Scientist: The target is 50S ribosomal protein L30e from Candidatus Woesearchaeota: MAKKKTIPFLQELKKLLETKKLVLGSERTIKLLKKNMLKKVILTINCDLKTLARIEKYAELSKVELQKTNYTNERLGTLCKKPFSISVIGVLE

The starting binder is an antibody Fv: VH: EVQLQQSGAELVKPGASVKLSCKASGYTYPFSYIHWVKQRPGQGLEWIGLINANNGNTYYNEKFKTRATLTVDKSSSTAYMQLSSLTSEDSAVYYCARRLAGGVFEYMYVWGTGTTVTVSS VL: QIVLTQSPALMAASPGEKVTITCSVSSSVIQRSLHWYQQKSETSPKPWIYGASLLASGVPIRFSGSGSGTSYSLTISSLEAEDAATYYCQQSNSYPYTFGGGTKLEIK

Here is the predicted structure of the unmutated complex.
């Protein structure tokens, strides 16, 4: 049995887009994760494995929540209304 | 570095219960998951279950669900596995293991030293 | 539950040879949920390869992992004596977590 979700991801993402607290892309997210400036990190199902390993390592050290999704990087880019694929999203404190 | 220290060898009679311990030392992350794995002599690895050290929630392999009980004492950073109604089939080395709290890859990146349980027939 | 079948169960190879060990998975799993462990006699298993292809800390670069879906492999490009061990694959795609039966690798 998978863990329970309290709010559907699409509703949460929509709210976050309105707040402008989103950091888009893996390198920018990792940079802020190292600075302990993130509340959580959102991951696509097809994020590059080496990128996932780096994020998991820094999130462990920073005690930052990782939220796995079933969305591809192409789908997530579309949901964020960007012309590019997005594999990783950081959520600012 | 996280270390997992397991309790010493157990020699028990059929029908008895055993309670094995697994103490985490060094870096301790409150959202850790502790897994338990069985290995019979000369044989492969079998997953027993896991416990979320933060909230106490457990998931069991159905094969062990009626006889195994996983608990944690957060104040001592110690996980426990109690196994009841022991038979000779339970003679094995029992490992505890930890995954990263983030749960992206969910592999057992740190293993305990193992506890040998011998059930005398 | 997901069954992992390793092949071969036992093999021997000479130093310098290329060795490939396979793990066949009864239902497709994502790469990040397929892992390998090395276990030497009378010691605890060690993480070896995780997420199908990522080397765990301290693992020599002669080791590699590959695969997707239902077919995965661990390869040693040039076998060394210290590589003699049993190798297990494991999936974390769904509960219960399951292991392959192991591949015991011996040095000729």
């Amino acid at each position: 049995m998978a863990k329970k979700k309290t709010i559907p991801f699409l509703q949460e993402l929509k709210k976050l887009l309105e707040t402008k607290k989103l950091v888009l892309g893996s390198e920018r997210t990792i940079k802020l994760l190292k600075k302990n400036m993130l509340k959580k990190v959102i991951l696509t199902i097809n994020c590059d494995l080496k990128t996932l390993a780096r994020i998991e390592k820094y999130a462990e050290l920073s005690k930052v929540e990782l939220q796995k999704t079933n969305y591809t990087n192409e789908r997530l880019g579309t949901l964020c209304k960007k012309p590019f694929s997005i594999s990783v999203i950081g959520v600012l404190e | 570095e996280v270390q997992l220290q397991q309790s010493g060898a157990e020699l028990v009679k059929p029908g008895a219960s055993v309670k094995l311990s697994c103490k985490a030392s060094g870096y301790t992350y409150p959202f850790s998951y502790i897994h338990w794995v069985k290995q019979r002599p000369g044989q492969g690895l079998e997953w027993i279950g896991l416990i979320n050290a933060n909230n106490g929630n457990t998931y069991y392999n159905e094969k062990f669900k009626t006889r195994a009980t996983l608990t944690v004492d957060k104040s001592s950073s110690t996980a426990y596995m109690q196994l009841s109604s022991l038979t000779s089939e339970d003679s094995a080395v029992y490992y505890c293991a930890r995954r990263l709290a983030g749960g992206v890859f969910e592999y057992m990146y740190v293993w305990g030293t193992g506890t040998t349980v011998t059930v005398s027939s | 539950q997901i069954v992992l079948t390793q092949s071969p169960a036992l093999m021997a190879a000479s130093p310098g040879e290329k060795v490939t060990i396979t793990c066949s998975v009864s239902s497709s799993v994502i790469q990040r949920s397929l892992h390998w462990y090395q276990q030497k006699s009378e010691t605890s298993p060690k993480p070896w390869i995780y997420g199908a292809s990522l080397l765990a800390s301290g693992v020599p670069i002669r080791f590699s992992g590959s695969g997707s879906g239902t077919s995965y492999s661990l390869t040693i490009s040039s076998l060394e004596a210290e590589d003699a061990a049993t190798y297990y694959c494991q999936q974390s795609n769904s509960y219960p977590y399951t292991f392959g039966g192991g591949t015991k690798l011996e040095i000729k």

Where do they meet?

Colleague: Numbering runs sequentially along each chain; HC and LC mark the binder's heavy and light chains, and unmarked residues are the target's. HC CDR3 covers a helix bearing nonpolar Leu49, Leu52 and Ala53 and acidic Glu56 and Glu60, and reaches Lys68 on a nearby strand. All structures and binding changes here are computed, not measured.

Scientist: How do HC Y29F and LC I30L affect binding strength?

Colleague: Predicted strength increases, so both stay. LC Leu30 packs against Ile45, where isoleucine had no steady contact, while HC Phe29 gives up tyrosine's contacts with Glu60 and Lys63. HC CDR3's backbone hydrogen bonds also rearrange, so neither replacement earns sole credit.

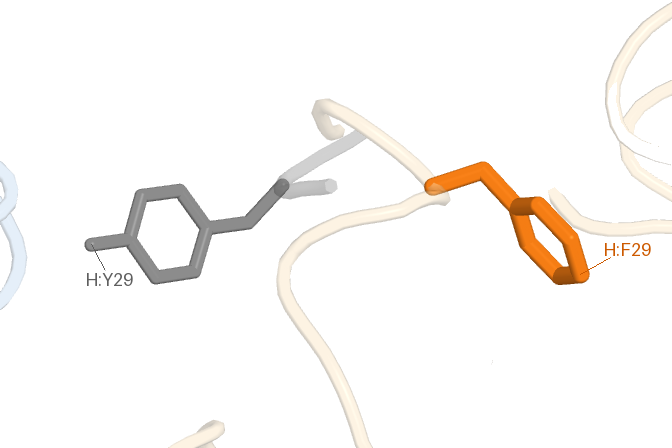
HC Y29F, with the old binder overlaid on the new pose and no target residue near enough to draw; close-ups show old side chains gray, new ones orange and target residues blue. Each close-up shows one of several predicted models, with close polar atoms joined by dashes; a bond that most other predictions lack is treated as absent in the text.

Scientist: Are HC R98Y, HC G102F and LC L30T positive, negative or null for affinity?

Colleague: Negative, as predicted, so none stays. HC Phe102 gains packing against Glu60, Lys63 and Val64, and LC Thr30 still meets Ile45. But neutral tyrosine cannot keep HC Arg98's salt bridge to Glu60, which may outweigh the added packing.

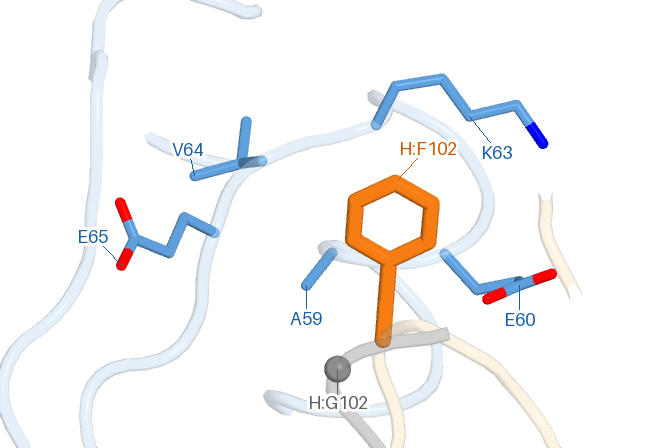
HC G102F with Glu60, Lys63 and Val64.

Scientist: Evaluate HC L100H with LC R32L: better binder, worse or equivalent?

Colleague: A worse binder, by prediction, and both are dropped. HC His100 keeps leucine's packing and adds a hydrogen bond to Glu60, but LC Leu32 only grazes Leu52, where the longer arginine rested. Lost reach may be the cost.

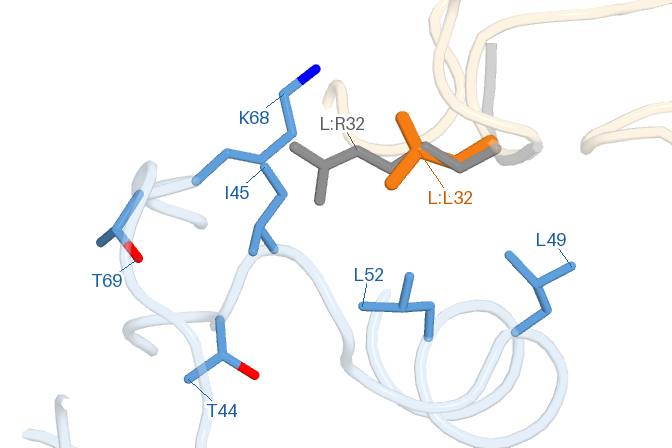
LC R32L with Ile45, Leu49 and Leu52.

Scientist: Are HC G102N and LC A52T a gain or a loss?

Colleague: A predicted gain, and both carry forward. HC Gly102 hardly met Leu66; asparagine packs there and hydrogen-bonds to the backbone of Val64 and Leu66. An amide suits exposed backbone, making it the likelier contributor, since LC position 52 has no steady contact either way.

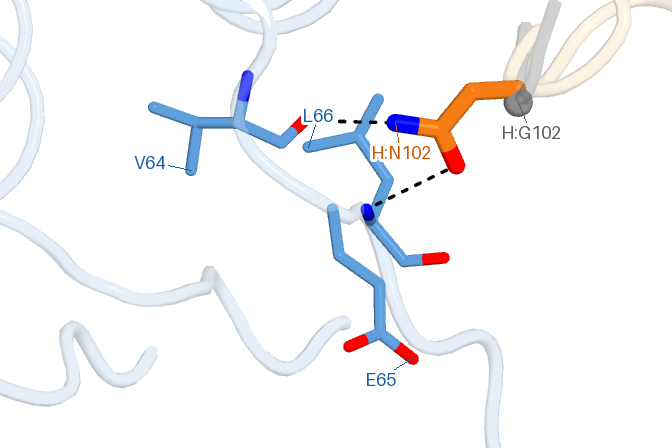
HC G102N with Val64, Glu65 and Leu66.

Scientist: Is complex formation favoured or disfavoured by HC N57S with LC G51R?

Colleague: Strongly disfavoured in the prediction, so neither stays. No reliable binding arrangement emerges. HC Asn57 had no steady contact, whereas LC Gly51 brushed Leu49, so arginine might crowd that nonpolar patch.

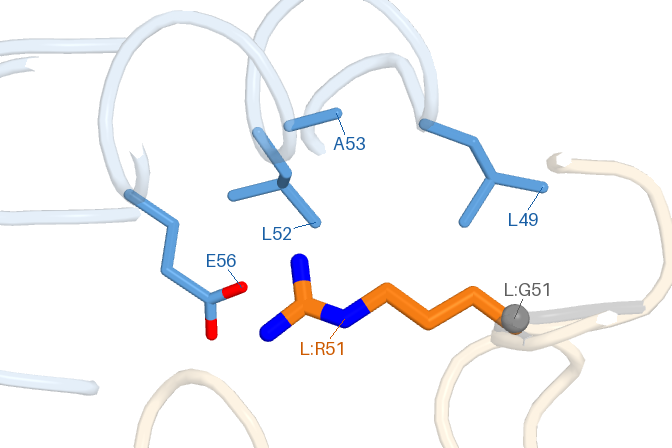
LC G51R overlaid on the earlier pose, with Leu49, Leu52 and Ala53.

Scientist: Is HC L100R with LC S53L a downgrade from the running best?

Colleague: No, a predicted lateral move, and it isn't adopted. LC Leu53 packs against Leu49, which serine only skimmed, but HC Arg100 trades leucine's packing against Glu56 and Glu60 for a glancing touch on Glu60. The effects may cancel.

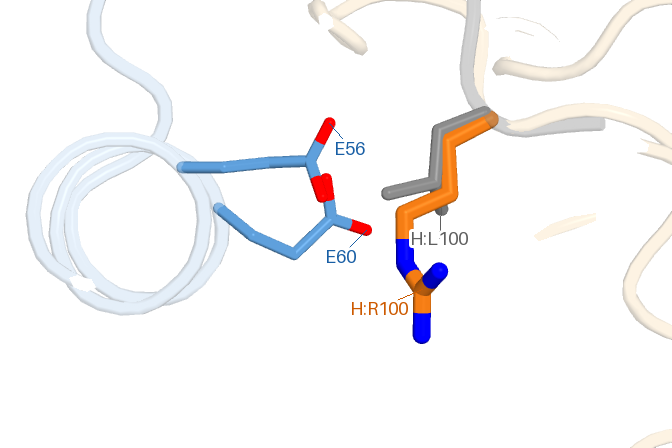
HC L100R with Glu56 and Glu60.

Scientist: What impact do HC G103N and HC V104E have?

Colleague: Computed binding strength falls sharply, and both are discarded. The new pose is uncertain. HC Gly103 lay near Glu56 and Lys68, while HC Val104 covered Leu52 and bonded through its backbone to Glu56. Glutamate could spoil that packing and repel Glu56.

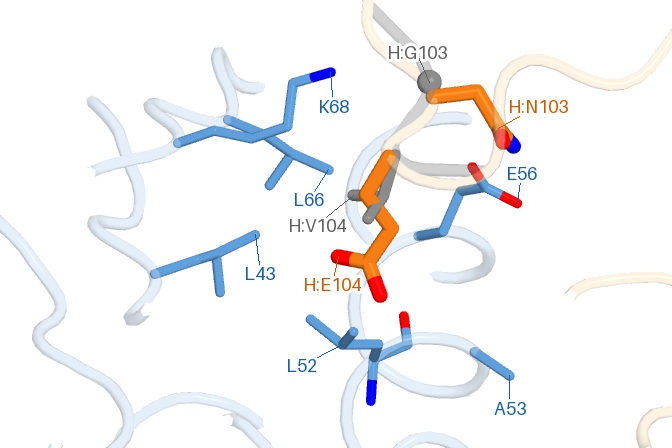
HC G103N and V104E overlaid on the earlier pose, with Leu52, Glu56 and Lys68.

Scientist: How would you rate HC A53P, HC Y59Q and HC L100R for affinity?

Colleague: Positive, the prediction says, and all join the running best. This time HC Arg100 forms a salt bridge with Glu60, a charge pairing leucine cannot offer. The other positions have no steady contact before or after, but may help indirectly, since the same arginine made no bridge earlier.

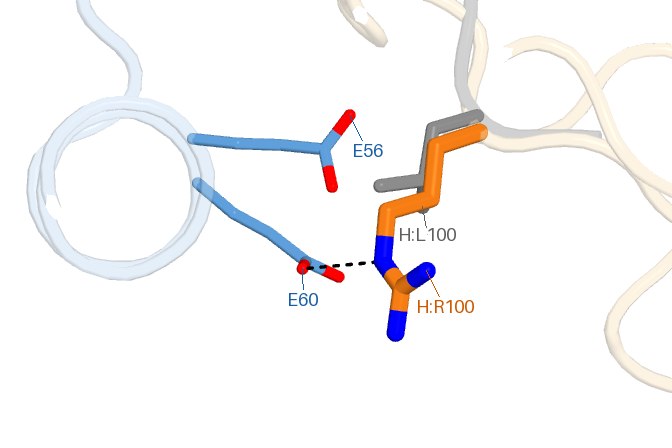
HC L100R with Glu56 and Glu60.

Scientist: Do HC F31Y and HC R100K make a better, worse or equivalent binder?

Colleague: Equivalent as modelled, so the running best stands. Lysine preserves the Glu60 salt bridge, suggesting either positive side chain serves. Either ring at HC position 31 merely brushes Lys63.

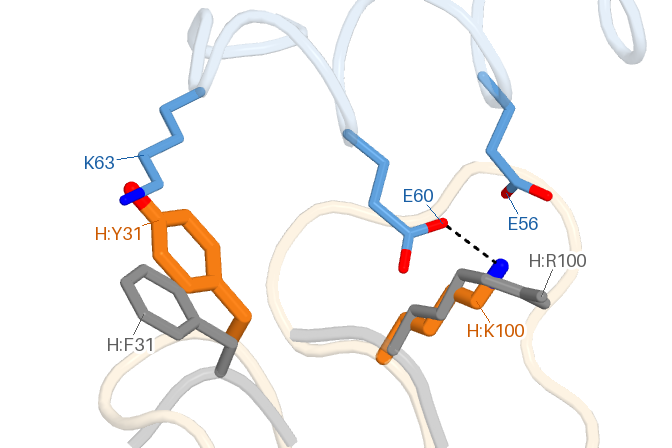
HC R100K and F31Y with Glu56, Glu60 and Lys63.

Scientist: Would you call HC R99E, LC V29I and LC S53L a gain or a loss?

Colleague: A predicted wash, and none is kept. HC Glu99 gains a salt bridge to Lys3, LC Leu53 settles against Leu49 and Lys50, and LC position 29 stays out of contact. Meanwhile LC Arg32 loses its packing against Leu52, perhaps offsetting those additions.

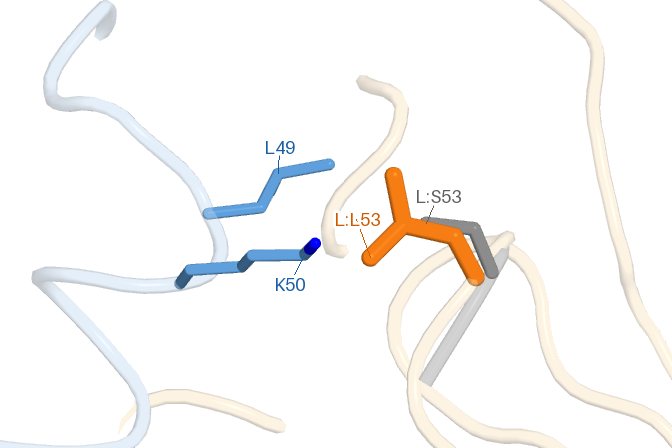
LC S53L with Leu49 and Lys50.

Scientist: Do HC G103D, HC F105Y and LC G51P favour or disfavour the complex?

Colleague: They are predicted to disfavour it heavily and are dropped. Without a trustworthy pose, only the old contacts offer clues. HC Phe105 lay against Leu49, Leu52 and Ala53, where a hydroxyl may be unwelcome. Aspartate might also repel Glu56, and proline could distort the loop beside Leu49.

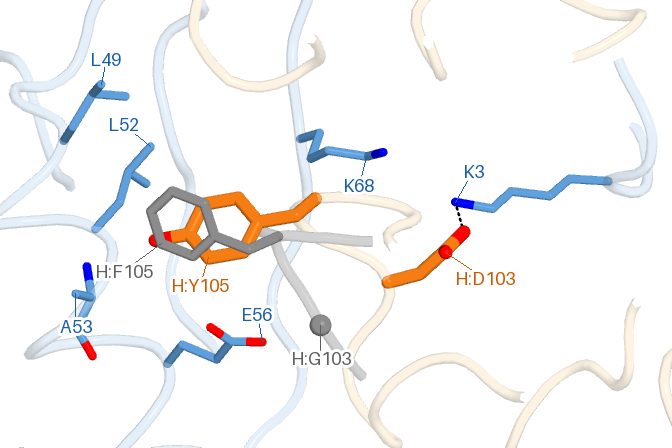
HC F105Y and G103D with Leu49, Leu52, Ala53, Glu56 and Lys68.

Scientist: Should HC F105R, LC L30R and LC Y95E count as a downgrade?

Colleague: Yes, a large predicted downgrade, so none stays. The binder cannot be placed reliably. Charges replace both HC Phe105 on the nonpolar patch and LC Leu30 against Ile45, and burying them is probably costly. LC Tyr95 had no steady contact.

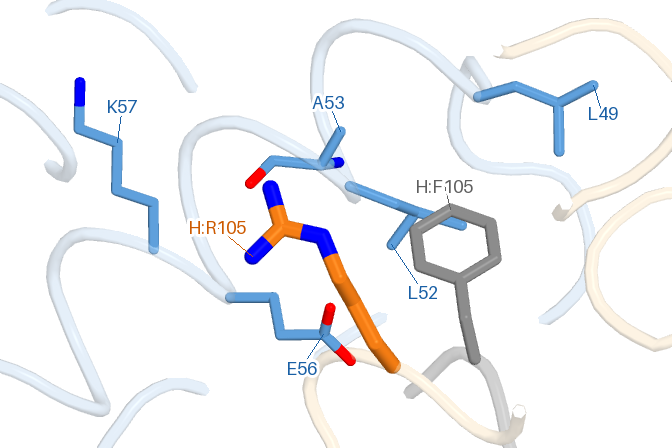
HC F105R overlaid on the earlier pose, with Leu49, Leu52 and Ala53.

Scientist: What happens to binding strength with HC Y27I and LC R32I?

Colleague: It is expected to fall steeply, and neither is kept. LC Arg32 now hydrogen-bonds to the backbone of Thr44 and Ile45 and packs against Ile45 and Leu52. Isoleucine's short, nonpolar side chain loses all that, a plausible cause. HC position 27 has no steady contact, though it could affect loop shape.

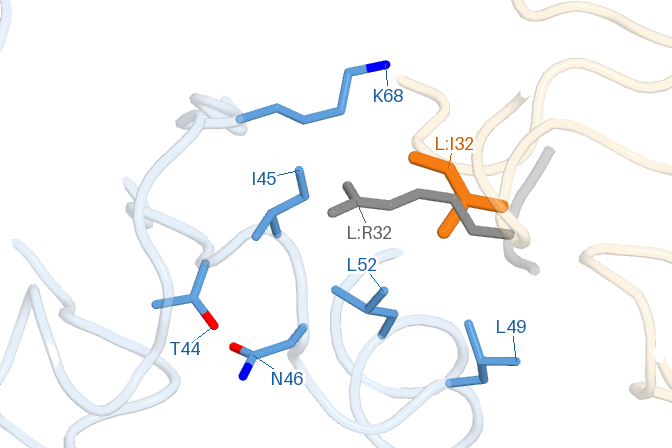
LC R32I with Thr44, Ile45 and Leu52.

Scientist: Rate HC F31Q, HC N102Q and LC R32M for affinity.

Colleague: Strongly negative in the prediction, so all are dropped. LC Met32 retains arginine's packing but not its hydrogen bonds. HC Gln102, one carbon longer than asparagine, rests against Lys63 and loses the bonds to Val64 and Leu66. HC position 31 still grazes Lys63. Packing apparently cannot substitute for those bonds to the target's backbone.

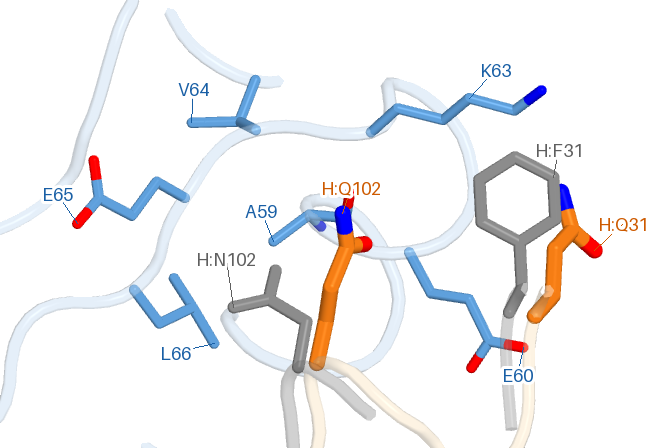
HC N102Q and F31Q with Lys63, Val64 and Leu66.

Scientist: Is the design with HC N102D and HC F105L better, worse or equivalent?

Colleague: Far worse as modelled, and it is set aside. No dependable pose emerges. Aspartate lacks asparagine's side-chain hydrogen-bond donor and brings negative charge near Glu65, while leucine may underfill phenylalanine's place on the helix. Either could be responsible.

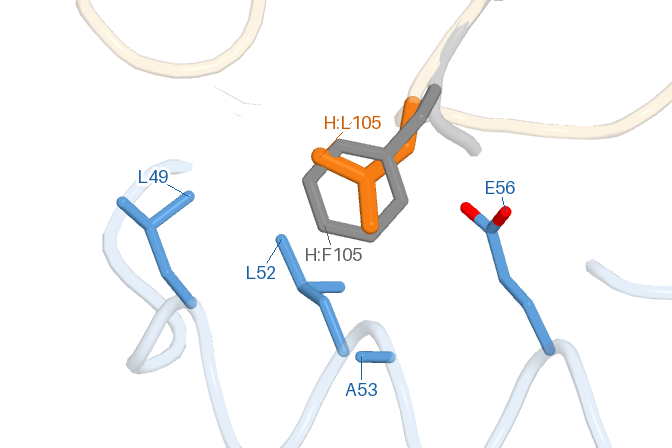
HC F105L with Leu49, Leu52 and Ala53.

Scientist: In your view, are HC R100H and HC F105Y a gain or a loss?

Colleague: A large predicted loss, so neither stays. The pose is again unresolved. Mostly neutral histidine would probably forfeit the Glu60 salt bridge, and tyrosine brings a hydroxyl to the nonpolar patch.

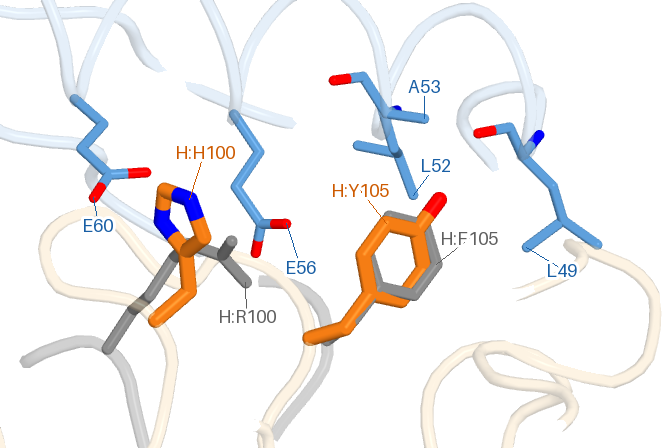
HC F105Y and R100H overlaid on the earlier pose, with Leu49, Leu52, Ala53 and Glu60.

Scientist: Which design is best overall?

Colleague: The one carrying HC Y29F, A53P, Y59Q, L100R and G102N, plus LC I30L and A52T. It is predicted to bind far better than the start, with moderate confidence in its interface: VH: EVQLQQSGAELVKPGASVKLSCKASGYTFPFSYIHWVKQRPGQGLEWIGLINPNNGNTQYNEKFKTRATLTVDKSSSTAYMQLSSLTSEDSAVYYCARRRANGVFEYMYVWGTGTTVTVSS VL: QIVLTQSPALMAASPGEKVTITCSVSSSVLQRSLHWYQQKSETSPKPWIYGTSLLASGVPIRFSGSGSGTSYSLTISSLEAEDAATYYCQQSNSYPYTFGGGTKLEIK

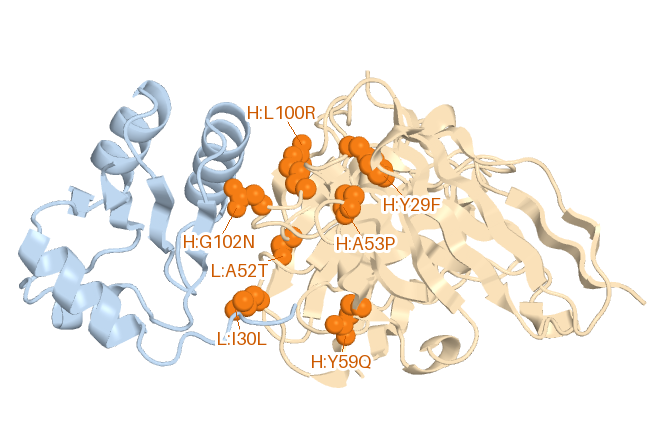
The final complex, with the target pale blue, the binder pale orange and side chains that differ from the start as orange spheres.

Scientist: What does this target want from a binder?

Colleague: The predictions favour nonpolar packing ringed by specific polar contacts. HC Val104 and HC Phe105 cover the Leu49, Leu52 and Ala53 patch while their backbones bond to Glu56; LC Leu30 meets Ile45, and LC Gln31 meets Leu49. Around them, arginine or lysine at HC position 100 pairs with Glu60, HC Glu106 pairs with Lys68, and HC Asn102 and LC Arg32 hydrogen-bond to the target's backbone.

The predictions discourage replacing HC Phe105 or LC Gly51, putting acids at HC positions 102 to 104, lengthening HC Asn102, or making LC position 32 nonpolar. Because replacements always came in combination, each single-position preference remains an inference.